The binder covers a mostly helical surface of a GAF domain-containing protein, where exposed tyrosine, valine, threonine and leucine side chains lie among charged and polar ones, with a loop at one edge. All structures and outcomes here are computed, and none has been checked by experiment.

Target sequence: MERPSDQLLDVVQEFGGDALRDVWLFDEHTSERVYVRADVAETISEEGLDVERFIDNERYGFVTRRTYESLYYADYGYTVRSLSSFELFRTFLGDEPLGVFVSFDPKEGCYDYNRLNDSIGSLVDELGATAFSISDENPEPV

Starting binder sequence: SLPRPPGVDILIDHIKDMVAEGDDEFLAEYLKNAAEAYPYSEEDVEKIENALKDIKSPAIKKFIKTLKEKLKQ

This is the structural model for those sequences.
Amino acid sequence: MERPSDQLLDVVQEFGGDALRDVWLFDEHTSERVYVRADVAETISEEGLDVERFIDNERYGFVTRRTYESLYYADYGYTVRSLSSFELFRTFLGDEPLGVFVSFDPKEGCYDYNRLNDSIGSLVDELGATAFSISDENPEPV
Amino acid sequence: SLPRPPGVDILIDHIKDMVAEGDDEFLAEYLKNAAEAYPYSEEDVEKIENALKDIKSPAIKKFIKTLKEKLKQ
Repeated sequence: MERPSDQLLDVVQEFGGDALRDVWLFDEHTSERVYVRADVAETISEEGLDVERFIDNERYGFVTRRTYESLYYADYGYTVRSLSSFELFRTFLGDEPLGVFVSFDPKEGCYDYNRLNDSIGSLVDELGATAFSISDENPEPV
Repeated sequence: SLPRPPGVDILIDHIKDMVAEGDDEFLAEYLKNAAEAYPYSEEDVEKIENALKDIKSPAIKKFIKTLKEKLKQ
């Protein structure tokens, strides 16, 4: 049986194809590298990028989600960040402090992020959010 | 080892953005949730206090007080 993170990668790869740059699972304290495209991995290594610093920005999203949901009686969907070198999609899995961070090469048109979110949501509904929990004993590759 | 909070410099920037937007109710609830979510260290609290010392906000004052009280326990 395929691991939950492998099934997540399948969903995201079907959506983004060759434009898919990386996929990360993260919780409040740790992260799991699910996929990093070779050129992106090279850039991280050569520039000495601290991926945990990039993920920390998304971790504060757990606080933002709780704040919106408590004040406005609304459910969080997803966040997209459009940057010059990539687009970032972030959503959270279930009600747990557990998230997925995905980036794609920029394109001239628009990515259908509603469809991506629906596909991830369907997978989470099938497997349960806790299936994507991150083990502290499997440290993130550098 | 104990889990660390997400980078404090990021929190400080978010607080400044929320202050600039002027939504005091959102800021107060956000800071309450942040204090509940993460175990900020004494060093973290000092950085937060120093970075925000010139901002007059009851929500920020309460947040810092809450963090300092948690450190005593």

The binder's N-terminal loop and first helix lie around target D56, N57 and Y60. Its second helix follows the target from V63 to L71, and the loop after it reaches toward target E28. Each mutant is made from, and compared with, the best design so far.

## Mutant 1: F26G

The F26G variant is predicted to lose a great deal of affinity. In the binder's second helix, F26 rests against target T67, Y68 and L71, whereas glycine only grazes T67 and L71. Hydrogen bonds from binder G7 and H14 also disappear, suggesting that the ring steadies the wider interface. Glycine may weaken the helix as well.

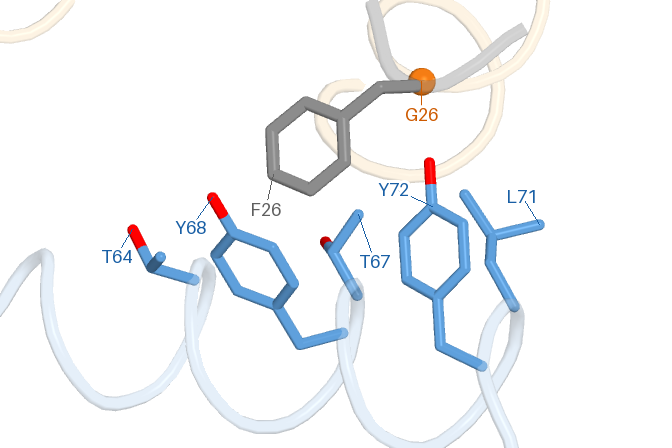
F26G beside target T67, Y68 and L71, with the old side chain gray, the new one orange and target residues blue. Each close-up shows one of several predicted models, with close polar atoms joined by dashes; the text follows the consensus of the predictions, so the two can differ.

## Mutant 2: E29V

What E29V does is leave predicted binding about as it was. Valine keeps the glutamate's contact with target T67 and L71 but cannot hydrogen-bond to S70. That bond appears dispensable, though the replacement brings no gain and is not kept.

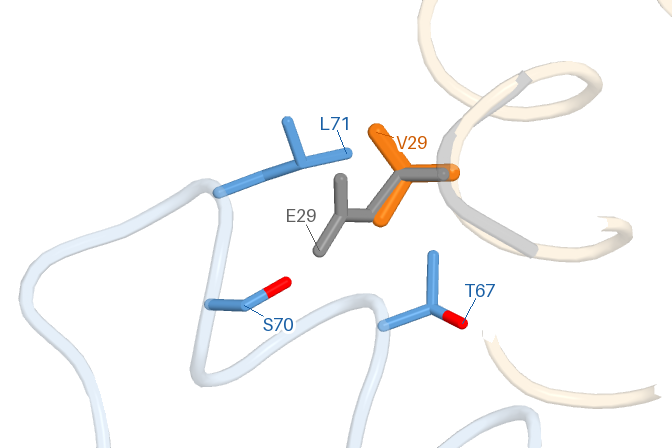
E29V beside target T67, S70 and L71.

## Mutant 3: Y30M

Y30M, modelled against the target, shows a large loss in affinity. The second-helix tyrosine lies against target V63 and T64, while methionine holds only T64. Binder A34 also loses V63, and G7 and Y38 lose hydrogen bonds. A flexible chain seems a poor substitute for the broad ring.

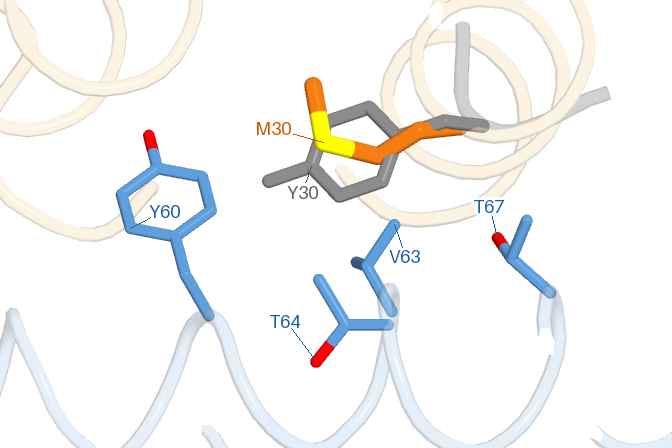
Y30M beside target Y60, V63, T64 and T67.

## Mutant 4: Y30L

The Y30L variant also loses much of its predicted affinity. Leucine keeps target V63 and reaches T67 but gives up T64, and binder H14 loses its hydrogen bond to target N57. Neither aliphatic replacement spans both V63 and T64, so shape probably matters here beyond hydrophobicity alone.

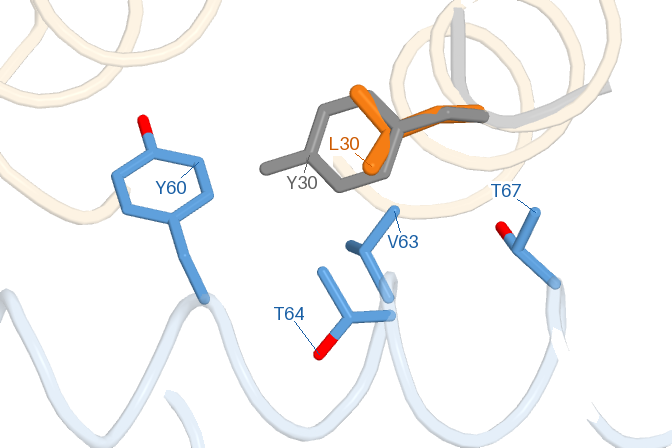
Y30L beside target Y60, V63, T64 and T67.

## Mutant 5: G7A

G7A boosts predicted binding. This residue in the binder's N-terminal loop makes backbone hydrogen bonds to target D56 and Y60 both before and after, so contacts do not explain the gain. Alanine may restrict the loop to shapes that suit those bonds. This mutant becomes the best design so far.

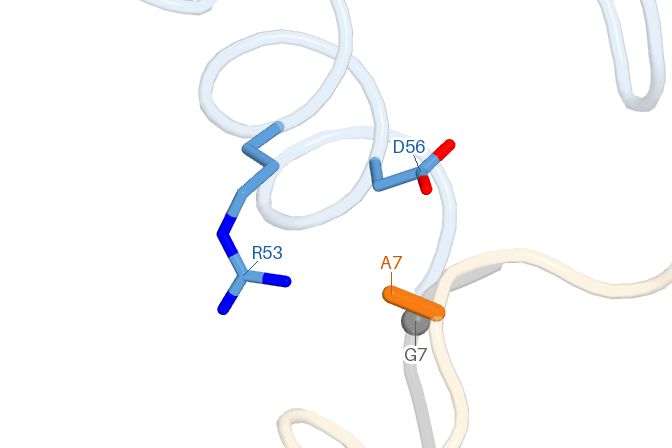
G7A beside target R53 and D56.

## Mutant 6: N33L

For N33L, the computed result is little change in affinity. The second-helix asparagine hydrogen-bonds to target R66 and T67, and leucine makes nonpolar contact with both instead. Binder Y30 gains target T67, while Y38 loses its bond to the target's R59 backbone. These exchanges may roughly cancel, and N33 stays.

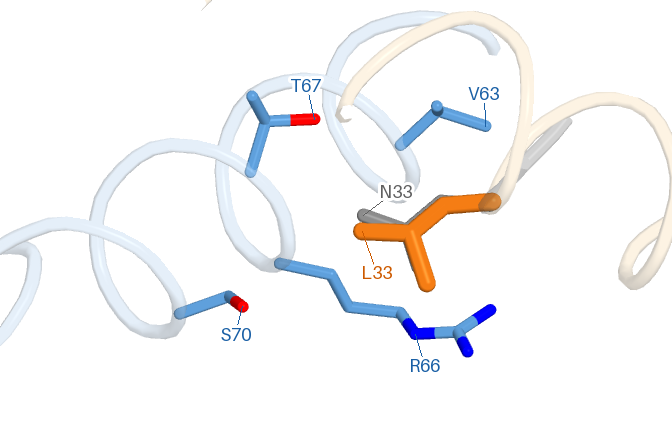
N33L beside target V63, R66, T67 and S70.

## Mutant 7: E25Q

The E25Q variant is expected to keep its affinity. Early in the binder's second helix, glutamate and glutamine both lean on target L71. A leucine offers no charge to pair with, which may be why removing the binder's charge matters so little.

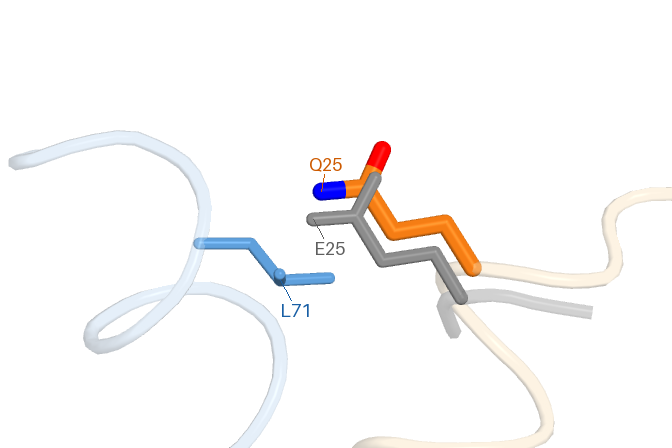
E25Q beside target L71.

## Mutant 8: Y38N

Y38N leaves modelled binding essentially where it was. In the best design so far, this loop tyrosine touches target E28 and hydrogen-bonds to the R59 backbone. Asparagine gives up both and only brushes target Y60 and V63, so those tyrosine contacts appear to contribute little. The replacement is not kept.

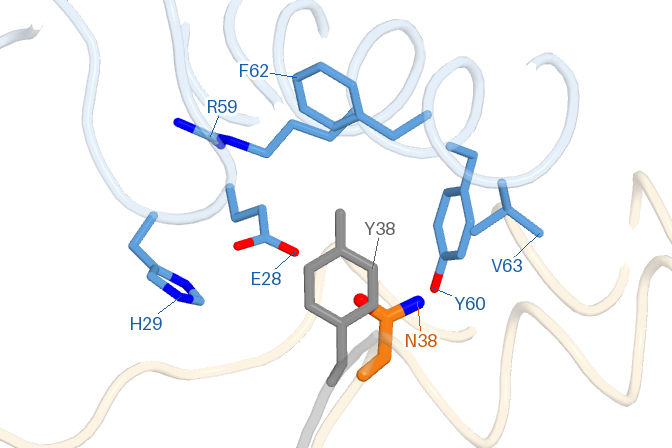
Y38N beside target E28, R59, Y60 and V63.

## Mutant 9: E25D

With E25D, there is no appreciable change in predicted affinity. The shorter aspartate scarcely reaches target L71, which glutamate rests against. This suggests that the contact itself is minor, and E25 stays.

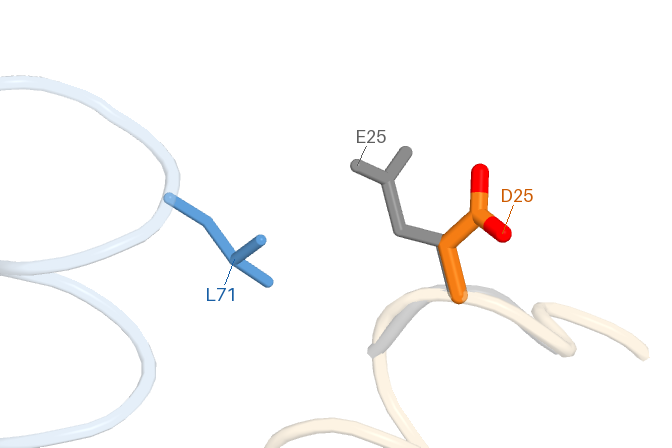
E25D beside target L71.

## Mutant 10: P39A

The P39A variant gains predicted affinity. Neither residue makes a lasting target contact from this loop after the binder's second helix. Elsewhere, binder P3 picks up target E28, while Y38 loses E28 and its bond to the R59 backbone. Removing proline's constraint may let the loop settle differently, but the contacts give no clear cause. The best design so far now carries G7A and P39A.

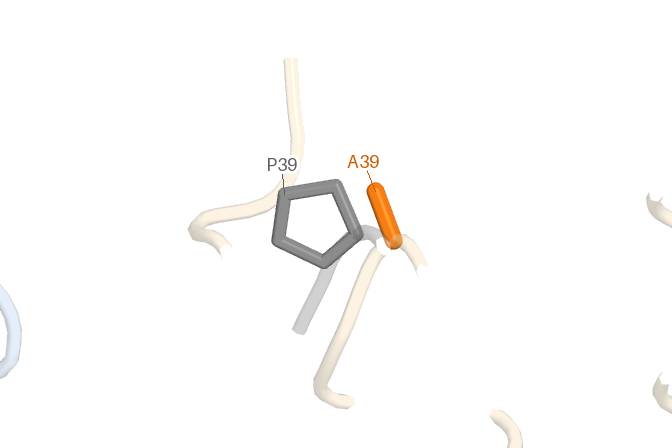
P39A, with no target residue close enough to be drawn.

## Mutant 11: E36F

E36F leaves computed binding about the same. Glutamate, late in the binder's second helix, forms a salt bridge with target R66, whereas phenylalanine finds no stable partner. The bridge may be worth little because water competes well for exposed charges.

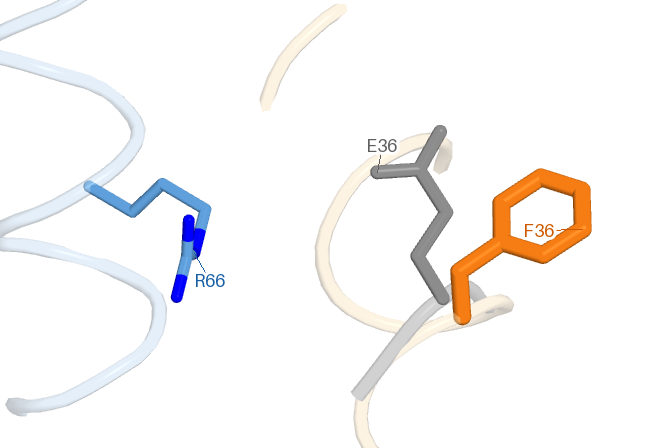
E36F beside target R66.

## Mutant 12: E36Y

E36Y, modelled against the target, likewise shows little change in affinity. The salt bridge to target R66 is lost again, and the added hydroxyl gives the ring no lasting contact. Neither aromatic replacement is carried forward.

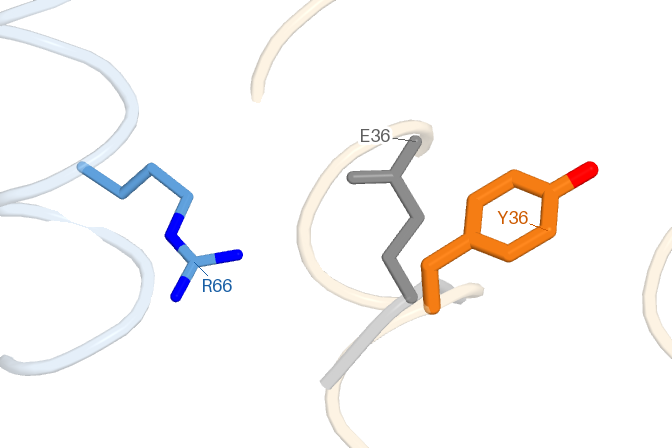
E36Y beside target R66.

## Mutant 13: E29S

The E29S variant is predicted to hold its affinity. Serine retains target L71 but loses both the contact with T67 and the hydrogen bond to S70. Together with valine, it suggests that binder position 29 has a minor role. Glutamate remains.

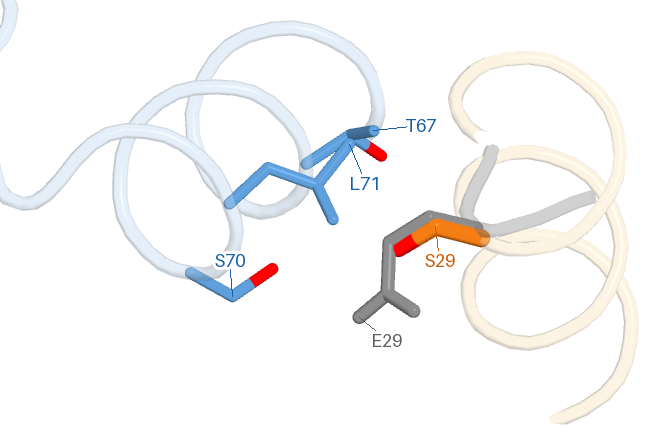
E29S beside target T67, S70 and L71.

## Mutant 14: H14Y

H14Y makes little difference to expected binding. In the binder's first helix, tyrosine reproduces histidine's hydrogen bond to target N57 and its contact with Y60, while binder Y30 gains target T67. Either polar ring seems able to do the job, and H14 stays.

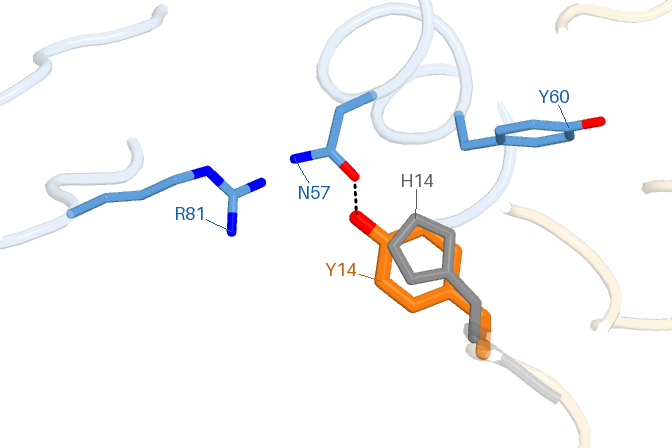
H14Y beside target N57, Y60 and R81.

## Mutant 15: E25L

For E25L, predicted affinity is about unchanged. Leucine sits against target L71 just as glutamate does. Even a hydrophobic partner brings no benefit, consistent with a tolerant position at the rim of the interface, so it is not kept.

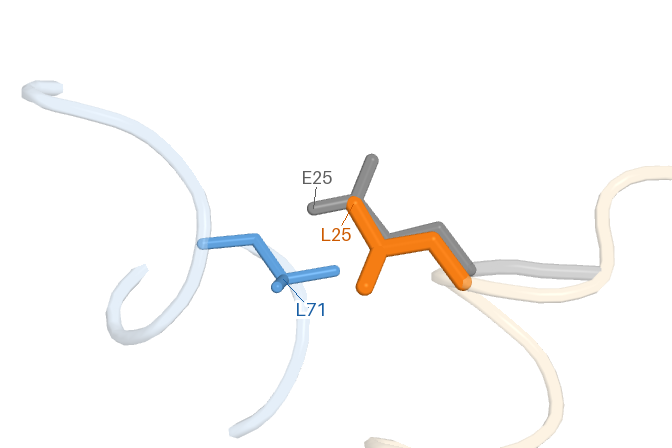
E25L beside target L71.

## Mutant 16: Y38K

The Y38K variant loses predicted affinity. In the best design so far, the tyrosine now lies against target Y60 and V63, and lysine trades these for a salt bridge with E28. Since asparagine was tolerated, albeit before P39A, losing the ring may not be the whole cause. A positive charge near target R59 could also be unfavorable.

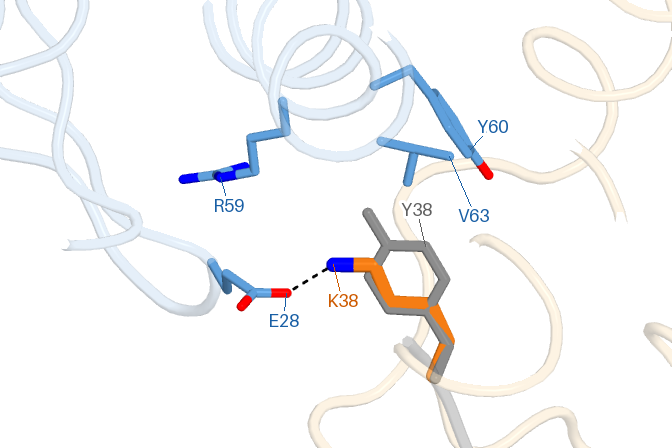
Y38K beside target E28, R59, Y60 and V63.

## Mutant 17: I10Y

What I10Y does is reduce modelled binding. The first-helix isoleucine nestles among target R53, D56, N57 and Y60. Tyrosine keeps the last three and hydrogen-bonds to the R53 backbone, but binder A7 loses its backbone bond to target Y60. The larger ring probably crowds the site and shifts the adjoining loop, so I10 stays.

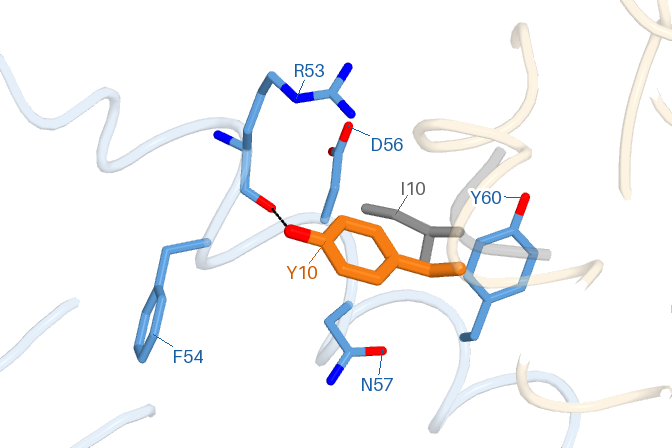
I10Y beside target R53, D56, N57 and Y60.

## The final design

The best design overall is mutant 10, carrying G7A and P39A. It is predicted to bind far better than the start, with a confidently modelled interface.

Final binder sequence: SLPRPPAVDILIDHIKDMVAEGDDEFLAEYLKNAAEAYAYSEEDVEKIENALKDIKSPAIKKFIKTLKEKLKQ

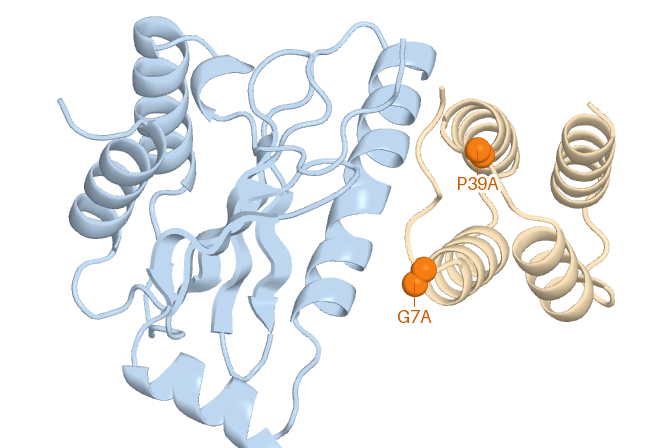
The whole final complex, with the target pale blue, the binder pale orange and the side chains that differ from the start as orange spheres.

## What this target wants

The predictions favor aromatic rings at binder positions 26 and 30: phenylalanine against target T67, Y68 and L71, and tyrosine across V63 and T64. They also favor a compact hydrophobic residue such as I10 beside target Y60. Binder P6 and L11 help surround that tyrosine, and binder D9 pairs with target R53, though none of these three is varied.

Both predicted gains come from alanines in binder loops, at position 7, whose backbone bonds to target D56 and Y60, and at position 39, which has no lasting target contact. Binder position 14 accepts histidine or tyrosine opposite target N57, and positions 25, 29, 33 and 36 tolerate every replacement tried, one at a time.

The models argue against glycine at binder position 26, methionine or leucine at 30, tyrosine at 10 and lysine at 38. They favor preserving the close fit along the target's Y60 to L71 face over adding a hydrogen bond or salt bridge at its expense.